The target is a hypervirulence associated protein TUDOR domain-containing protein from Streptomyces, possibly just one domain of it. The site is a patch of strands and loops, and the binder is a nanobody.

Target sequence: MSDSTDLRPGDLVEGVAAGSTHGTVLRRRLDREPWSGGTTSDGRERTVVSDGRGVDMLYTDTIKIIERAQ

Starting nanobody: EVQLVESGGGLVKPGGSLRLSCAASGRTSGIYAMAWFRQAPGKEREFVSAIDDDGNTGYADSVKGRFTISRDNAKNSLYLQMNSLRAEDTAVYYCAALYRDPDDPSGRLTEYWGQGTLVTVSS

The predicted pose of the binder on its target:
């Protein structure tokens, strides 16, 4: 539940893209600290992540750390 | 492209208020969300607040209850109302926008940043 609030540069994360009708799952290696994308009207929090080539908005409660930065 | 210009920074005493503005221009129809960040001297840039096209908002814990983000879509402008200011709020405040290119099948977002506006909270 709280793993998504401790994301660090270098973490490899997985999460569901916000607004996806197909539940698209993304994997990204973060290049910097993520930031809040706000909470939707139905209470779902979102997190904005960057891998240095682009940015994705993920549902916060779906974020898993696949590999922790060293 | 998207251009962002911040304004409204200045010197204010603790407990005071300021309202920051960010004017967006260019391909503004592609903007998916907008945000404020800040960077104090000697510190890394940190998230302050964000708002998306649907009006959903997010705030850093350090500013909740004191800062209010808002957006005027007709004017392509983003605002940050800062109340009960403290010395630790002193920073350069940056406006950011997340842009979604409708021609990009990946659905990835691009960040655009303004040049910043300085807020100094001091006696």
């Amino acid at each position: 539940m709280s793993d998504s609030t401790d994301l660090r540069p270098g973490d490899l994360v997985e999460g569901v893209a916000a607004g996806s009708t197909h539940g698209t799952v993304l994997r990204r290696r973060l290049d910097r600290e993520p930031w809040s994308g706000g909470t939707t009207s139905d209470g779902r929090e979102r997190t904005v992540v960057s891998d240095g080539r682009g940015v994705d908005m993920l549902y916060t409660d779906t974020i898993k750390i696949i590999e922790r930065a060293q | 492209e998207v251009q962002l210009v911040e304004s409204g920074g200045g010197l204010v005493k603790p407990g005071g208020s300021l309202r920051l503005s960010c004017a967006a221009s260019g391909r503004t129809s592609g903007i998916y969300a907008m945000a404020w960040f800040r960077q104090a001297p000697g510190k890394e840039r940190e998230f302050v607040s964000a708002i998306d096209d649907d009006g959903n908002t997010g705030y850093a814990d350090s500013v909740k209850g004191r800062f209010t983000i808002s957006r005027d879509n007709a004017k392509n402008s983003l605002y940050l109302q800062m109340n009960s200011l403290r010395a630790e709020d002193t920073a350069v405040y940056y406006c950011a926008a997340l842009y979604r290119d409708p021609d990009d099948p990946s659905g990835r977002l691009t960040e655009y940043w303004g040049q910043g506006t300085l807020v100094t909270v001091s006696s």

The target's site offers hydrophobic W35, V55 and M57, a run of small residues from S36 to S41, and charged R28, R32, R46, D51 and D56. All structures and binding effects here are computed, not measured. Each mutant is compared with the baseline, the best design so far.

Q: What does A50D do in CDR2?

A: Predicted binding is essentially unchanged, so A50 stays. The alanine grazes target W35 and S36, while aspartate forms a salt bridge with target R46. The cost of stripping water from the new charge may cancel the benefit.

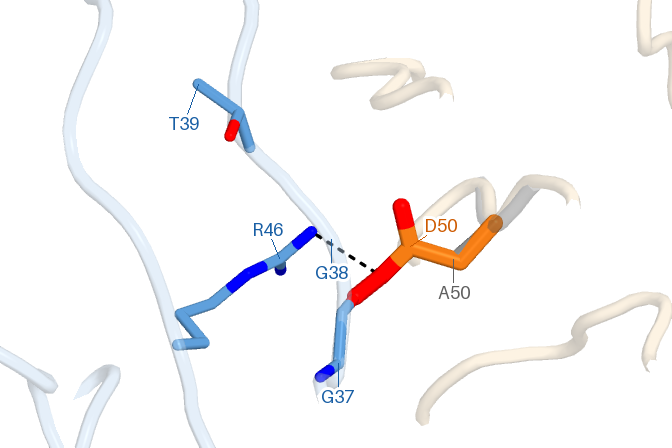
A50D near target G37 and R46, with the old side chain gray, the new one orange and target residues blue. Dashes in these pictures mark polar contacts in a single prediction; the text goes by what most predictions agree on, which may be fewer bonds.

Q: What about A33Y/R108Q?

A: This is a large predicted gain and becomes the baseline. In CDR1, A33 hardly reaches target M57, whereas tyrosine rests against target W35, G37 and M57 and hydrogen-bonds to the G37 backbone.

In CDR3, R108 forms salt bridges with target D51 and D56 but sits near the target's positive R28. Glutamine hydrogen-bonds to both aspartates, presumably without that repulsion. The mutations arrive together, so neither gets sole credit.

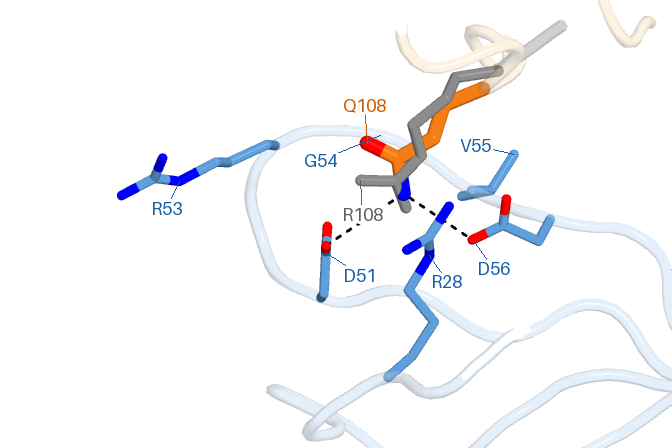
R108Q among target R28, D51 and D56.

Q: How does S106Q/Q108H fare in CDR3?

A: Predicted binding is weaker. S106 brushes target R28, and its replacement finds no lasting partner. H108 hydrogen-bonds to target R28 and D51 but gives up glutamine's bond to target D56, which may contribute.

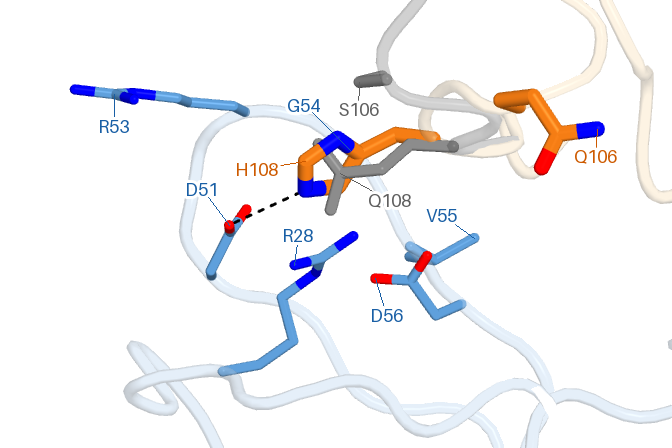
S106Q/Q108H with target R28, D51 and D56.

Q: And Q108H alone?

A: The calculation strongly disfavors it. Here histidine hydrogen-bonds to target R28, D51 and D56, so a missing D56 bond cannot explain both mutants. The ring may fit less comfortably than flexible glutamine, and binder E111 also loses its hydrogen bond to target W35.

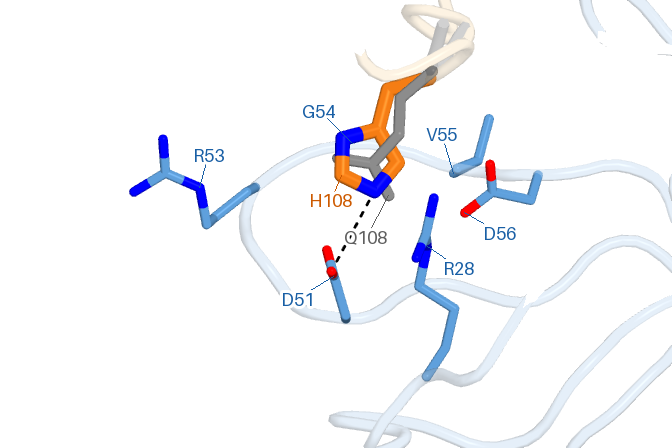
Q108H beside target R28, D51, G54 and D56.

Q: What happens with Y33N in CDR1?

A: It is predicted to destabilize the complex greatly. No reliable pose emerges, so the new contacts are unknown. Asparagine is probably too small and polar to replace a ring spanning target W35, G37 and M57.

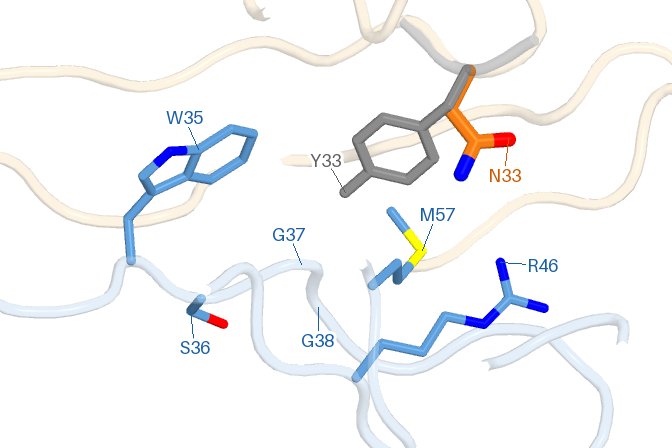
Y33N overlaid on the baseline pose, near target W35, G37 and M57.

Q: What does Y33D/E111D do?

A: The predicted loss is large, again with an uncertain pose. The mutant removes the ring and shortens CDR3's E111, which has a salt bridge to target R32 and a hydrogen bond to target W35. Aspartate keeps that charge but may lack the reach.

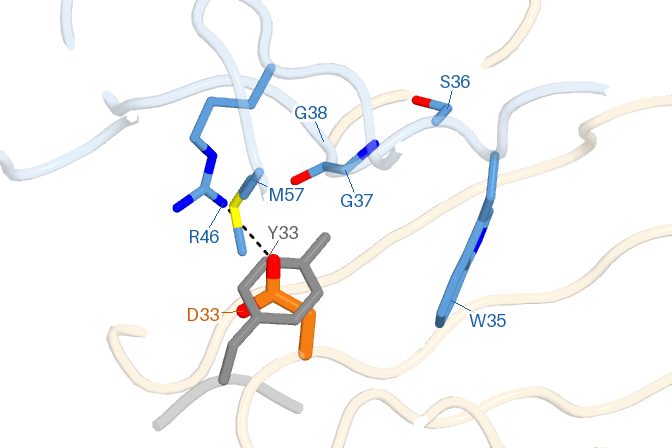
Y33D with target W35, G37 and M57.

Q: How about N56D in CDR2?

A: Predicted binding is stronger, and the mutation joins the baseline. Asparagine leans on target T40, while aspartate contacts target S41 and hydrogen-bonds to it. A carboxylate is a good acceptor, which plausibly suits this hydroxyl-rich loop. Binder Y32 also gains a hydrogen bond to the target's A18 backbone.

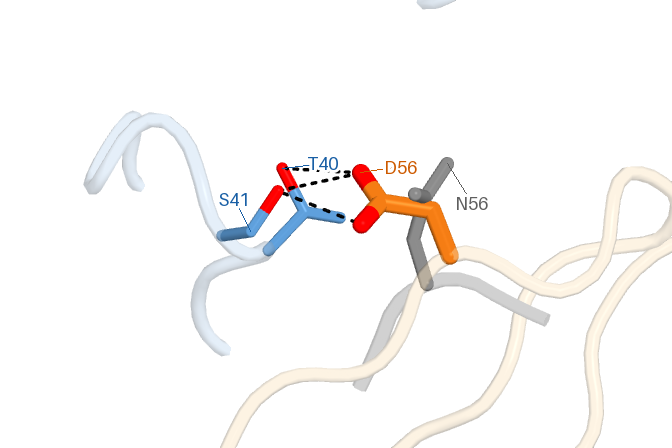
N56D next to target T40 and S41.

Q: What comes of Q108N/L109N in CDR3?

A: The pair is heavily disfavored by the calculation, and its pose is unresolved. The shorter amide at 108 may not span target D51 and D56, and position 109 loses the hydrophobic side chain that lies against target V55.

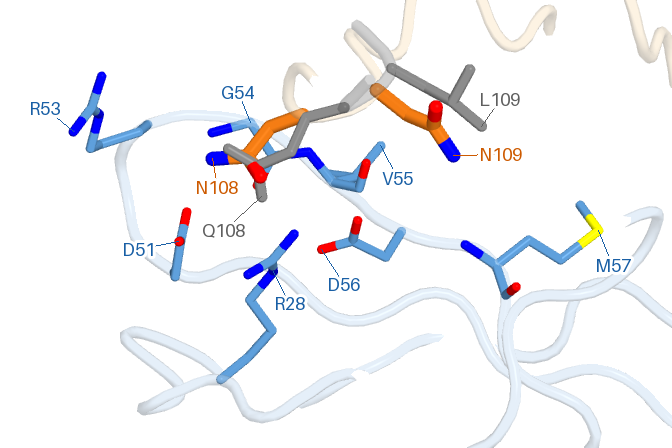
Q108N/L109N overlaid on the baseline pose, with target D51, V55 and D56.

Q: What is the effect of Y33D/L109F?

A: Predicted binding is much weaker. F109 keeps leucine's packing and backbone hydrogen bond with target V55 and adds target M57. D33 still touches target W35 and G37 but loses tyrosine's hydrogen bond and its contacts with target R46 and M57. The pose shifts, and binder F47 leaves target G37 and G38. Given Y33N, the missing ring is the likelier cause.

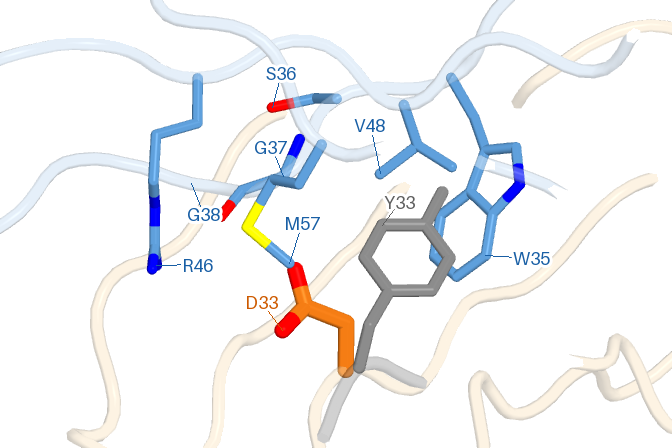
Y33D near target W35, G37 and M57, with the baseline overlaid on the new pose.

Q: How does G58P/S106D compare?

A: The calculation sees little difference, so the baseline stands. In CDR2, proline settles against target T39, which glycine only skims. In CDR3, D106 loses serine's faint contact with target R28.

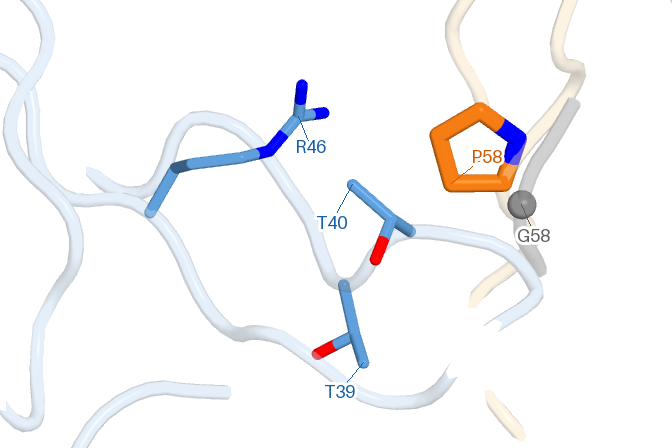
G58P beside target T39, T40 and R46.

Q: What about D52R/L98M?

A: It brings a large predicted loss, with no dependable pose. CDR2's D52 forms a salt bridge with target R46, so arginine probably turns attraction into repulsion. Replacing CDR3's L98, which lies against target W35, may also matter.

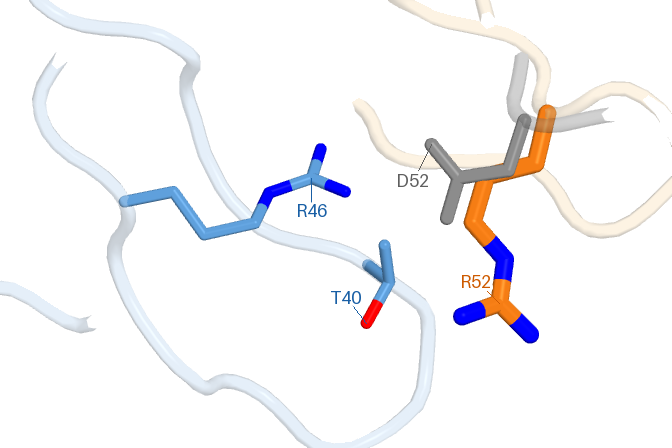
D52R overlaid on the baseline pose, near target T40 and R46.

Q: Where does Y32E/D56Q land?

A: It is predicted to destabilize the complex. CDR1 position 32 trades a hydrogen bond to the target's A18 backbone for one to target S20. Binder Q56 touches target T40 but lacks aspartate's bond to target S41, a plausible source of the loss.

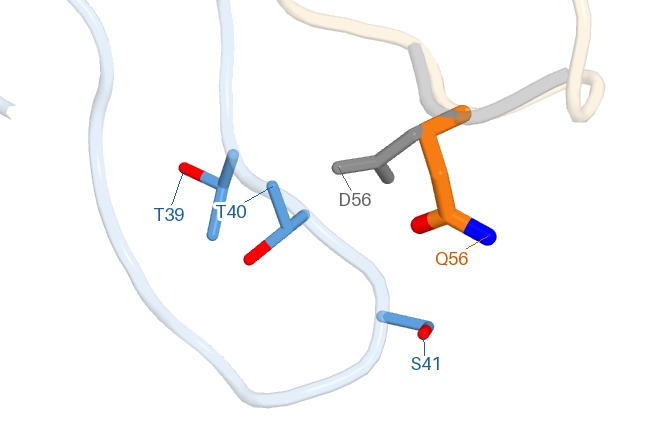
Binder D56Q near target T39, T40 and S41, with the baseline overlaid on the new pose.

Q: What does D52S/G58Y do in CDR2?

A: Predicted binding falls sharply. Y58 lies along target G38, T39 and R46 and hydrogen-bonds to that arginine, but S52 scarcely reaches it, and the salt bridge is gone. Binder F47 also loses target G37 and G38. The new contacts apparently cannot make up for the old.

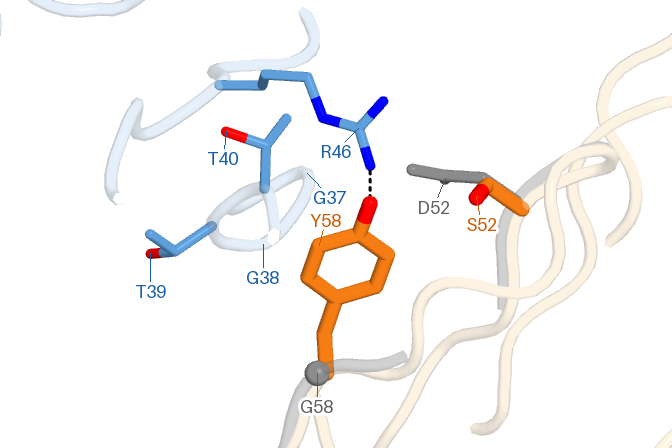
D52S/G58Y around target T39 and R46, with the baseline overlaid on the new pose.

Q: How does Y32V/T110R fare?

A: It is predicted to stabilize the complex, and both mutations enter the baseline. Valine drops tyrosine's bond to the target's A18 backbone and makes no persistent contact. CDR3 position 110 only grazes target V55 either way. The contacts do not explain this gain.

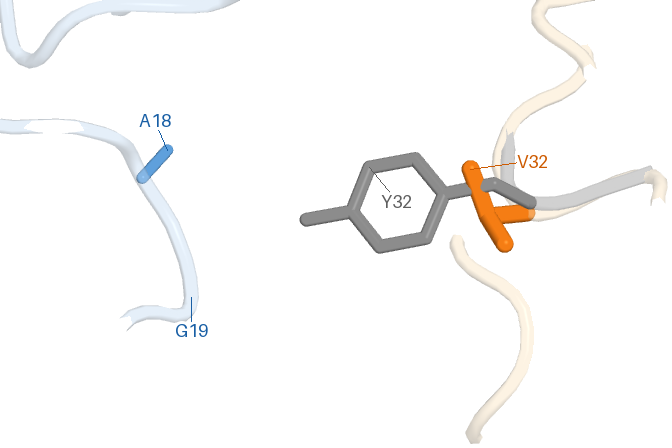
Y32V with target A18 and G19.

Q: What happens with D56T/Y59Q in CDR2?

A: The result is a predicted loss. In this baseline, binder D56 hydrogen-bonds to target T40 and S41, including the S41 backbone, while threonine hardly meets either. Position 59 stays at the fringe of target T39. Binder Y33, L98 and E111 also lose contacts with target W35, so the effect may spread beyond the loop.

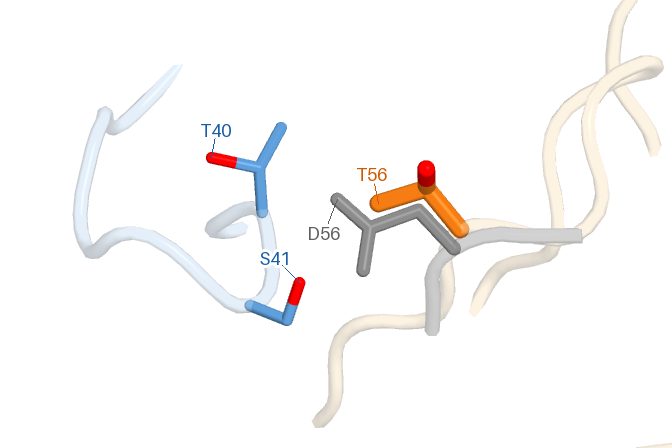
Binder D56T beside target T40 and S41.

Q: And Y33Q/D52Y?

A: The calculation strongly disfavors it. Of tyrosine's partners, Q33 retains only target M57. Y52 hydrogen-bonds to the target's G37 backbone and touches target T40 and R46, but cannot form aspartate's salt bridge. A ring here seems no substitute for what is removed.

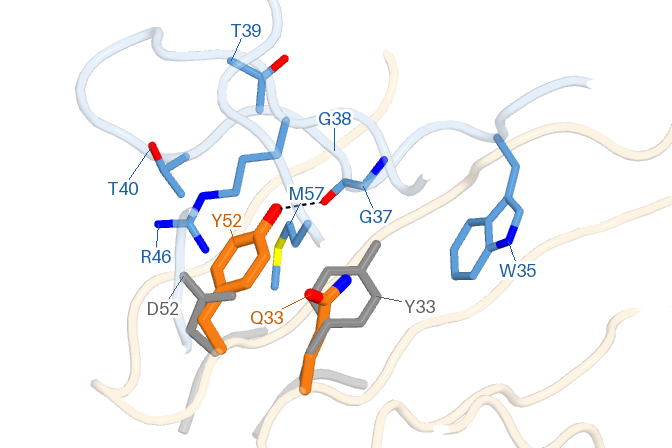
Y33Q/D52Y among target W35, G37, R46 and M57.

Q: What does S106D do alone?

A: Predicted binding is weaker, so serine stays. It brushes target R28, whereas aspartate makes no stable contact despite its complementary charge. So small a change explains neither the loss nor the neutral result alongside G58P.

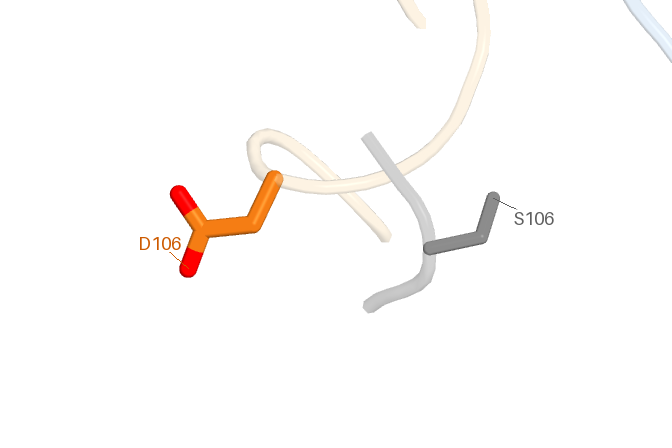
S106D with the baseline overlaid on the new pose and no target residue close enough to draw.

The best design overall carries Y32V/A33Y/N56D/R108Q/T110R. Its predicted binding is much stronger than the starting nanobody's, and its interface is modelled with confidence.

Final sequence: EVQLVESGGGLVKPGGSLRLSCAASGRTSGIVYMAWFRQAPGKEREFVSAIDDDGDTGYADSVKGRFTISRDNAKNSLYLQMNSLRAEDTAVYYCAALYRDPDDPSGQLREYWGQGTLVTVSS

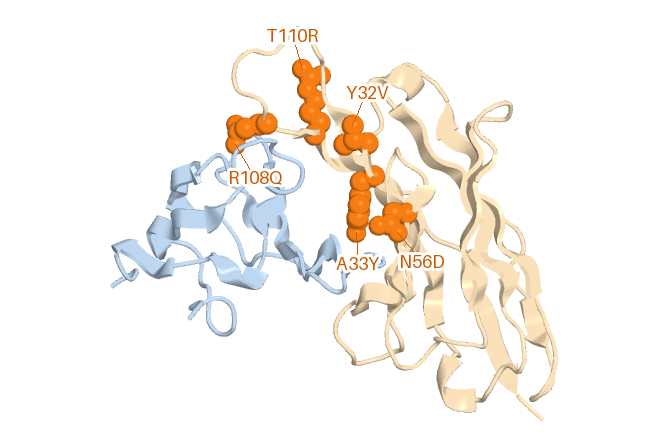
The final complex, with the target pale blue, the binder pale orange and the mutated side chains as orange spheres.

The predictions favor a binder that gathers hydrophobic side chains around target W35, here Y33, F37, L98 and W113. Binder Y33 also reaches target M57 and the G37 backbone, while binder F47 covers target G37 and G38. In CDR2, they favor aspartate at 52 to pair with target R46, and at 56 to hydrogen-bond with target T40 and S41. In CDR3, they favor neutral glutamine at 108 among target R28, D51 and D56, leucine at 109 against target V55, and glutamate at 111 facing target R32.

Single mutants argue against asparagine at 33, histidine at 108 and aspartate at 106. Double mutants argue, less directly, against removing the acid at 52 or 56, making 109 polar or shortening 111. An added contact, even a salt bridge, does not guarantee a predicted gain.